User: The target is a DUF2642 domain-containing protein from an unclassified Paenibacillus.

Target sequence: MSIISNGNQILPGTAIYSLLKRHIGSIIYITTSTGNEEGQLMAFNANFLTITTTALETKYVLTAELVSFTFRS

Starting nanobody, numbered sequentially: EVQLVESGGGLVQAGGSLRLSCAASGFAVRRGLFTWYRQAPGKEREWVAAIDVEGIPFYADSVKGRFTISRDNSKNTVYLQMNSLKPEDTAVYYCNVRVRGRSGRVDEYWGQGTQVTVSS

The predicted pose of the binder on its target:
Amino acid sequence: MSIISNGNQILPGTAIYSLLKRHIGSIIYITTSTGNEEGQLMAFNANFLTITTTALETKYVLTAELVSFTFRS
Amino acid sequence: EVQLVESGGGLVQAGGSLRLSCAASGFAVRRGLFTWYRQAPGKEREWVAAIDVEGIPFYADSVKGRFTISRDNSKNTVYLQMNSLKPEDTAVYYCNVRVRGRSGRVDEYWGQGTQVTVSS
């Protein structure tokens, strides 16, 4: 499943917030304005997602840079 | 060979506490991303808590403030301390690890699960 973001904040009460919350712990594939990221979704807030990459490194992906994302499980 | 063995489950009254253990062999726990999941009968598996390779903990909203994940490198064990237990915490709890093997590939391993039952 893929969702396209316009780069704004992810706020409680929005569909995108609910979607991400439901998929914490899942593998997420993210397209940003500068490239692609893949990892386990660990947390998020209005300003960034926290993932643990396939290299087991922590990465913070800014919500302003999101273009789309897909979940795999 | 990598193995995970969960223990510490049991029957407890609401408001009680349990500590789950995930004992690892075949690798050092500090090298893995550990995640606790749970699955109640008739429900989908639910993510509960995780501790990353840097030791930073993460929690589902439903358990935040009540559960604590921790890592003891000397015992090669990850713990889930569960306080203020509620009947809705009743489930089989599974330990999962993602860890880099010798080839550089990240491999995933699961424990067998431990039953937690919280009575009202």

Reply: All structures and binding effects here are computed rather than measured, so they may be mistaken.

User: The binder's Arg98, in CDR3, rests against target Ile27 and hydrogen-bonds to target Gln40. What happens to binding if we go with p.Arg98Leu?

Reply: Predicted binding gets much weaker, so Arg98 stays. The variant has no reliable bound pose, perhaps because leucine lacks arginine's reach and charged tip.

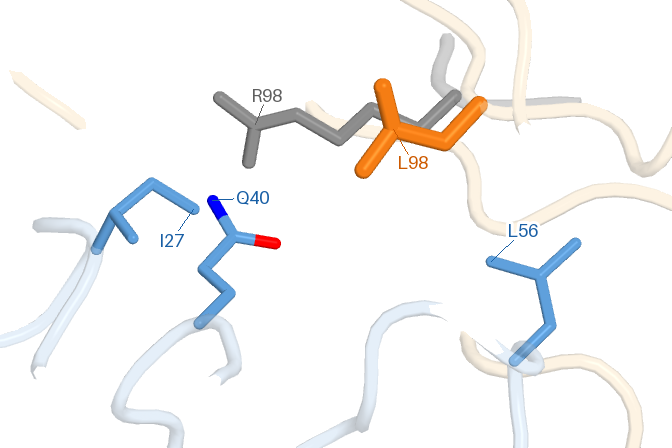
The p.Arg98Leu swap near target Ile27, Gln40 and Leu56, with the old side chain gray, the new one orange and target residues blue. Only one of the repeated predictions is pictured each time, with dashes for its possible hydrogen bonds; some don't hold up in repeat predictions, and the text doesn't count them.

User: Leu33, in CDR1, lies against target Gln40, Met42 and Thr52. Would p.Leu33Gln tighten or loosen the grip?

Reply: Tighten it, by prediction, making this the best design so far. Gln33 still touches Thr52 and hydrogen-bonds to both it and Gln40, so an amide probably suits these polar neighbors better. Binder Tyr37 switches its hydrogen bond from target Gly25's backbone to Gln40, replacing binder Thr35 there.

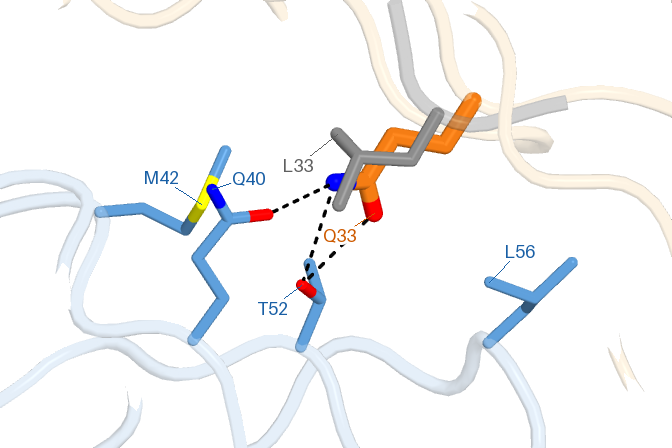
The p.Leu33Gln swap beside target Gln40, Met42, Thr52 and Leu56.

User: Arg31, in CDR1, only grazes target Leu56. Is the p.Arg31Met variant better, worse or the same as the best design so far?

Reply: The same in predicted binding, so it is not kept. Methionine also just brushes Leu56, suggesting that this position contributes little.

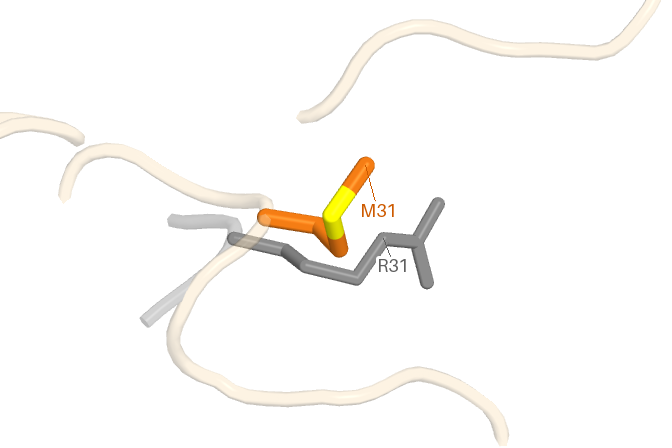
The p.Arg31Met swap, with no target residue close enough to draw.

User: The binder's Phe58, in CDR2, sits against target Met42 and Thr50. Identify the impact of p.Phe58Thr on binding strength.

Reply: Predicted strength falls sharply, and Phe58 stays. No dependable pose emerges. Small, polar threonine probably cannot cover this patch of target strands as a flat ring does.

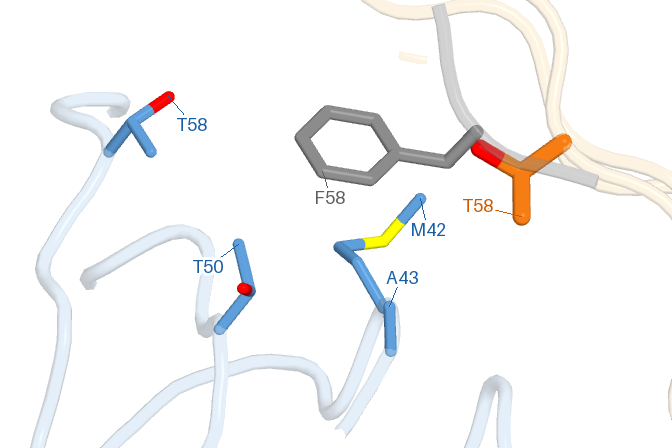
The p.Phe58Thr swap near target Met42, Ala43, Thr50 and Thr58.

User: Arg30, in CDR1, has no lasting target contact. Will the target be bound less tightly after p.Arg30Lys?

Reply: No, about equally tightly in the prediction, and Arg30 stays. Lysine keeps the charge and likewise makes no lasting contact. Binder Trp47 loses touch with target Met42, at no apparent cost.

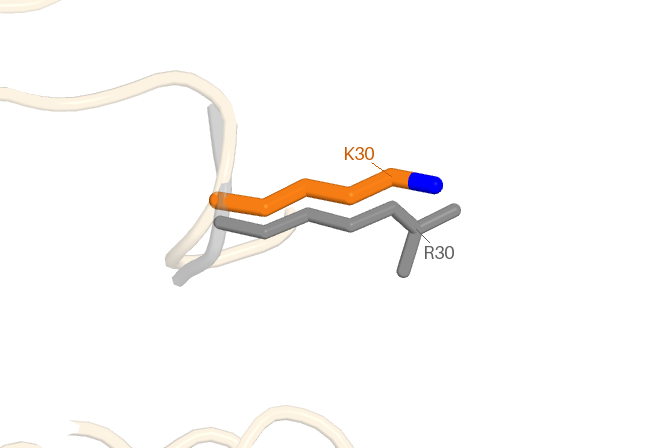
The p.Arg30Lys swap, with no target residue within drawing range.

User: Binder Asp52, in CDR2, hydrogen-bonds to target Thr58, Phe58 covers target Met42 and Thr50, and CDR3's Val106 touches target Leu56. What happens with p.Asp52Asn, p.Phe58Asp and p.Val106Ala together?

Reply: Predicted binding weakens, and none is kept. Asn52 loses the hydrogen bond and Asp58 hardly reaches Met42. Ala106 still touches Leu56 and gains a backbone-to-backbone hydrogen bond with target Thr54. The CDR2 losses plausibly outweigh that gain, but the swaps cannot be judged separately.

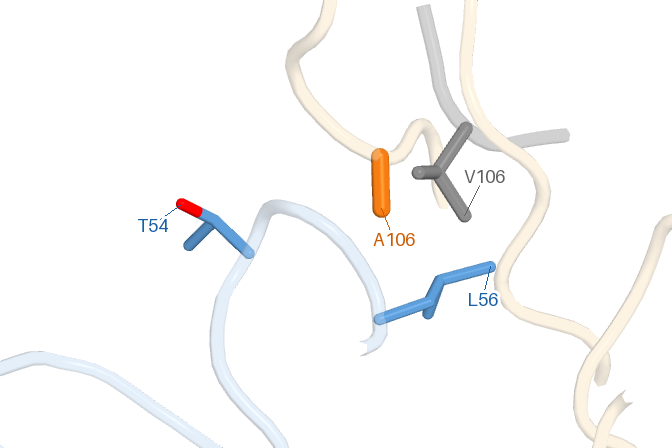
The p.Val106Ala swap beside target Thr54 and Leu56.

User: Would p.Phe58Ile, replacing the ring on target Met42 and Thr50, tighten or loosen the grip?

Reply: Loosen it greatly, by prediction, so it is dropped. The variant finds no convincing pose. Isoleucine is hydrophobic too, which suggests that the ring's size and shape matter.

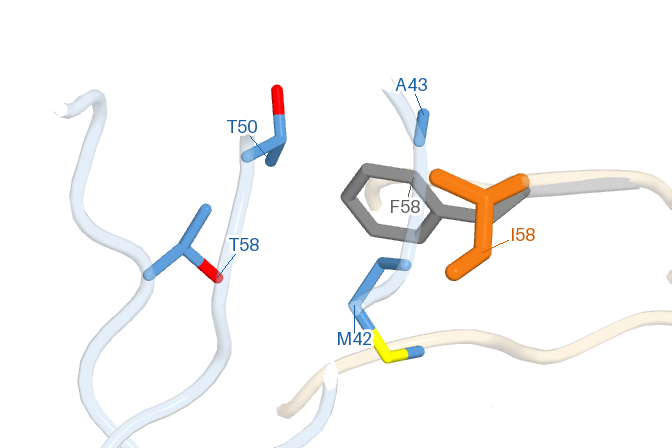
The p.Phe58Ile variant laid onto the earlier design's pose, near target Met42, Ala43, Thr50 and Thr58.

User: Given binder Asp52's hydrogen bond to target Thr58, is p.Asp52Glu better, worse or the same?

Reply: Better in predicted binding, and it becomes the best design so far. Glu52 keeps that bond, while binder Phe58 regains a contact it originally had with target Ala43. The extra methylene may let the carboxylate reach its partner while the loop sits more comfortably.

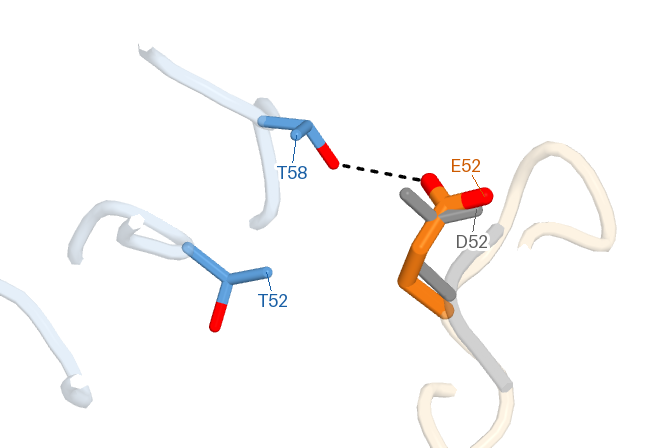
The p.Asp52Glu swap beside target Thr52 and Thr58.

User: Gln33 bonds to target Gln40 and Thr52, CDR2's Ala50 skims target Met42, and Phe58 covers target Met42, Ala43 and Thr50. Identify the combined impact of p.Gln33Asn, p.Ala50Leu and p.Phe58Leu.

Reply: Predicted strength drops steeply, and all are discarded. There is no trustworthy pose. A shorter amide, added bulk or the missing ring could each be responsible.

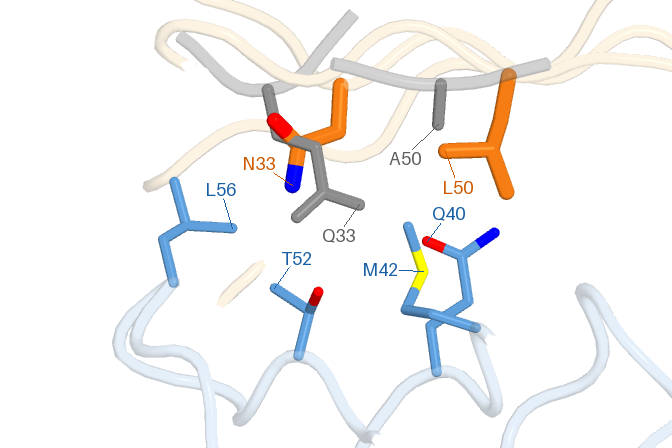
The p.Gln33Asn and p.Ala50Leu swaps near target Gln40, Met42, Thr52 and Leu56.

User: Arg98 still hydrogen-bonds to target Gln40. Will the target be bound less tightly after p.Arg98Lys?

Reply: No, about equally tightly by prediction, so Arg98 remains. Lysine only brushes target Ile27, Gln40 and Leu56. The hydrogen bond seems dispensable when the side chain stays long and positive.

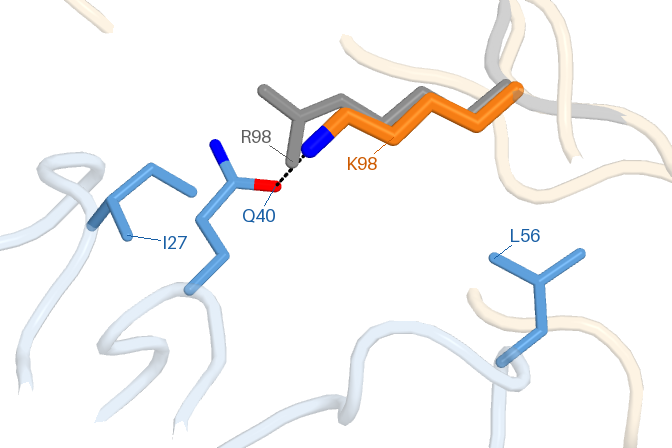
The p.Arg98Lys swap near target Ile27, Gln40 and Leu56.

User: What happens if p.Arg98Thr replaces that same partner of target Gln40?

Reply: Predicted binding gets far weaker, and the swap is set aside. No reliable pose appears. Threonine is polar but short and uncharged, so polarity alone looks insufficient.

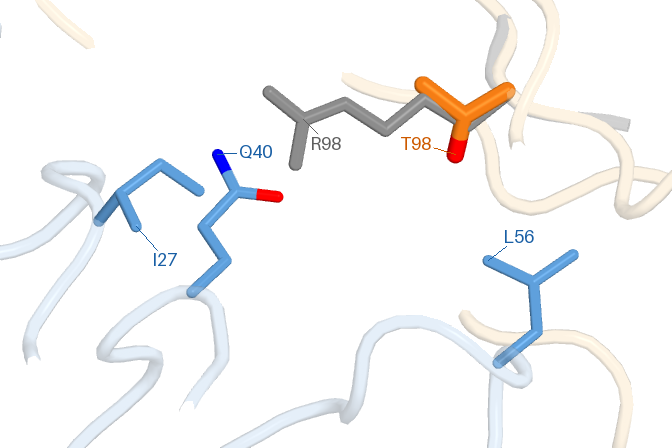
The p.Arg98Thr variant laid onto the earlier design's pose, near target Ile27, Gln40 and Leu56.

User: And would p.Arg98His, again changing the residue bonded to target Gln40, tighten or loosen the grip?

Reply: Loosen it considerably in the prediction, so Arg98 stays. Histidine merely grazes target Leu56. Shorter and mostly neutral, it probably cannot supply what arginine and lysine share.

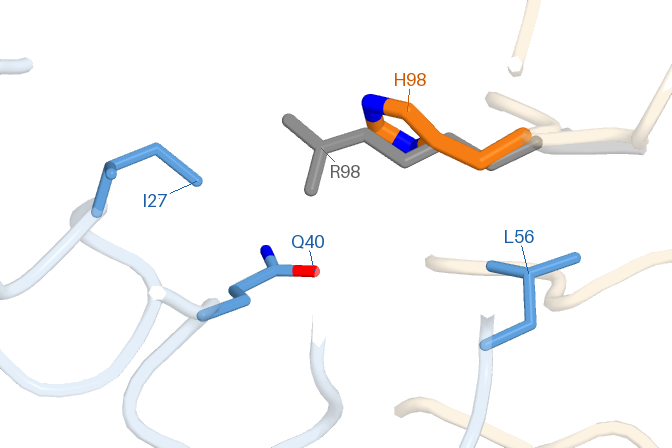
The p.Arg98His swap near target Ile27, Gln40 and Leu56.

User: Phe58 lies across target Met42, Ala43 and Thr50. Is p.Phe58Leu alone better, worse or the same?

Reply: Far worse for predicted binding, and it is dropped. Like isoleucine, leucine yields no dependable pose, strengthening the case for a flat aromatic face.

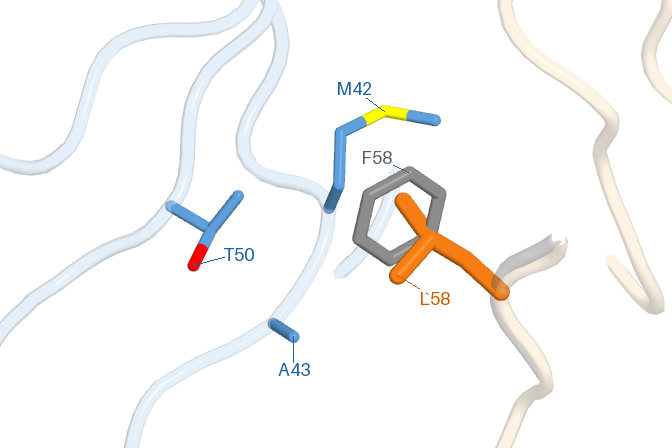
The p.Phe58Leu variant laid onto the earlier design's pose, near target Met42, Ala43 and Thr50.

User: CDR2's Val53 touches target Leu56, Arg98 bonds to target Gln40, and CDR3's Asp107 has no persistent contact. Identify the joint impact of p.Val53Leu, p.Arg98Lys and p.Asp107Gly.

Reply: Predicted strength is essentially unaffected, so none carries forward. Leu53 and Lys98 both rest on target Leu56, and Gly107 makes no persistent contact. These look like tolerated changes, though their effects could offset each other.

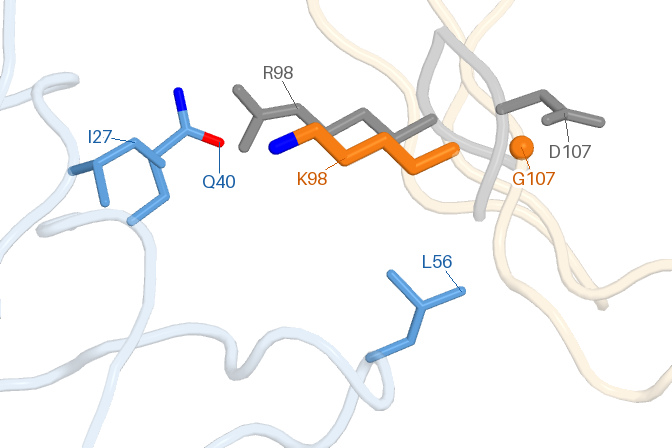
The p.Arg98Lys and p.Asp107Gly swaps, shown with target Ile27, Gln40 and Leu56.

User: Gln33 bridges target Gln40 and Thr52. Will the target be bound less tightly after p.Gln33Asn alone?

Reply: Yes, much less tightly by prediction, so Gln33 stays. No convincing pose forms. Asparagine has the same amide but is one carbon shorter, probably too short to bridge both partners.

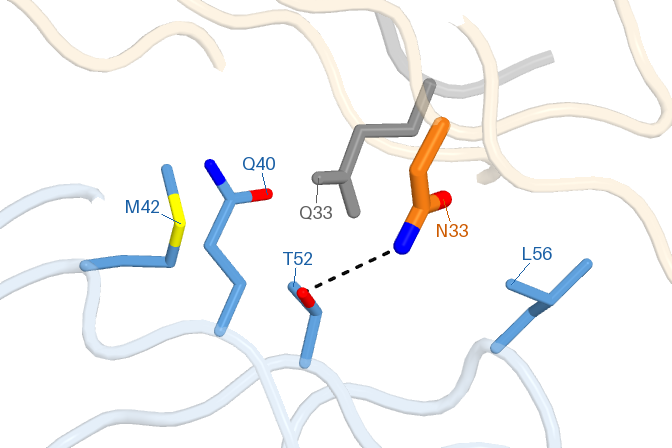
The p.Gln33Asn swap near target Gln40, Met42, Thr52 and Leu56.

User: In CDR2, Glu54 has no stable contact and Ile56 skims target Tyr60, while CDR3's Arg98 bonds to target Gln40. What happens with p.Glu54Gln, p.Ile56Leu and p.Arg98Lys?

Reply: Predicted binding improves, and all three enter the best design so far. Gln54 still lacks a stable contact, binder Leu56 skims Tyr60, and Lys98 lightly touches target Ile27, Gln40 and Leu56. These contacts don't explain the gain. Lysine alone was neutral, hinting at the CDR2 swaps or the combination, but no single swap can take credit.

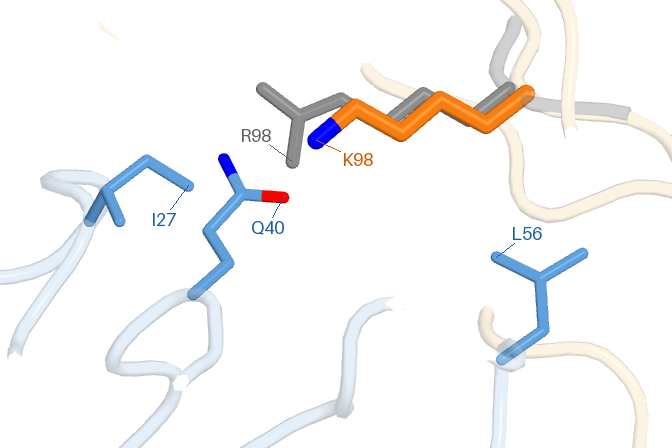
The p.Arg98Lys swap, with target Ile27, Gln40 and Leu56 nearby.

User: Would p.Phe58Tyr, altering the ring on target Met42, Ala43 and Thr50, tighten or loosen the grip?

Reply: Loosen it, the prediction says, so Phe58 stays. Tyrosine keeps all three contacts, leaving the loss unexplained by them. Its hydroxyl may be awkward to accommodate without a hydrogen-bond partner.

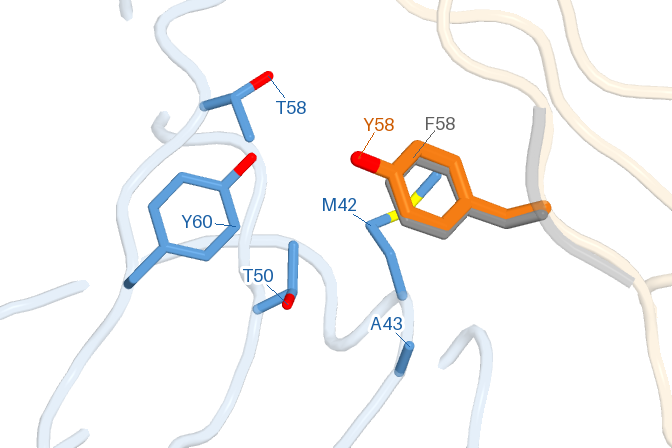
The p.Phe58Tyr swap beside target Met42, Ala43, Thr50, Thr58 and Tyr60.

User: Ser103, in CDR3, makes no lasting target contact. Is p.Ser103Asp better, worse or the same?

Reply: The same in predicted binding, and it is not kept. Aspartate makes no lasting contact either, so its charge probably goes unnoticed.

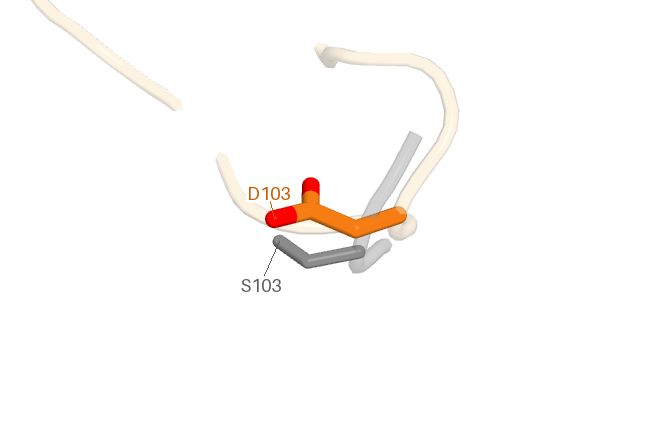
The p.Ser103Asp swap, with no target residue near enough to draw.

User: Which design comes out best, and what does this target want?

Reply: The best carries p.Leu33Gln, p.Asp52Glu, p.Glu54Gln, p.Ile56Leu and p.Arg98Lys. Its predicted binding is far better than the starting nanobody's, with moderate confidence in the modelled interface.

Final sequence: EVQLVESGGGLVQAGGSLRLSCAASGFAVRRGQFTWYRQAPGKEREWVAAIEVQGLPFYADSVKGRFTISRDNSKNTVYLQMNSLKPEDTAVYYCNVKVRGRSGRVDEYWGQGTQVTVSS

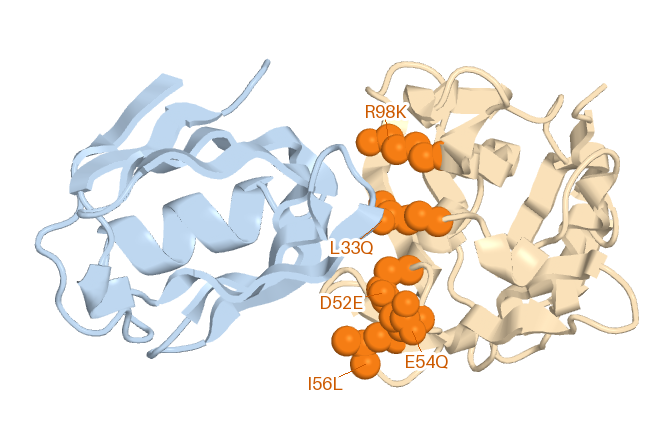
The whole final complex, with the target pale blue, the binder pale orange and side chains that differ from the start as orange spheres.

The predictions favor glutamine at binder position 33 to bridge target Gln40 and Thr52, glutamate at 52 to reach target Thr58, phenylalanine at 58 to cover target Met42, Ala43 and Thr50, and long, positive arginine or lysine at 98.

Around these, binder Val53 and Val106 provide hydrophobic contact with target Leu56. In the framework, Tyr37 bonds to target Gln40, Trp47 rests on target Ile24 and Gly25, and Asp61 forms a salt bridge with target Lys21, though no variant tests those three.

The predictions argue against shortening Gln33, putting leucine, threonine or histidine at 98, or replacing Phe58, even with tyrosine. The swaps at peripheral positions 30, 31 and 103 make little predicted difference.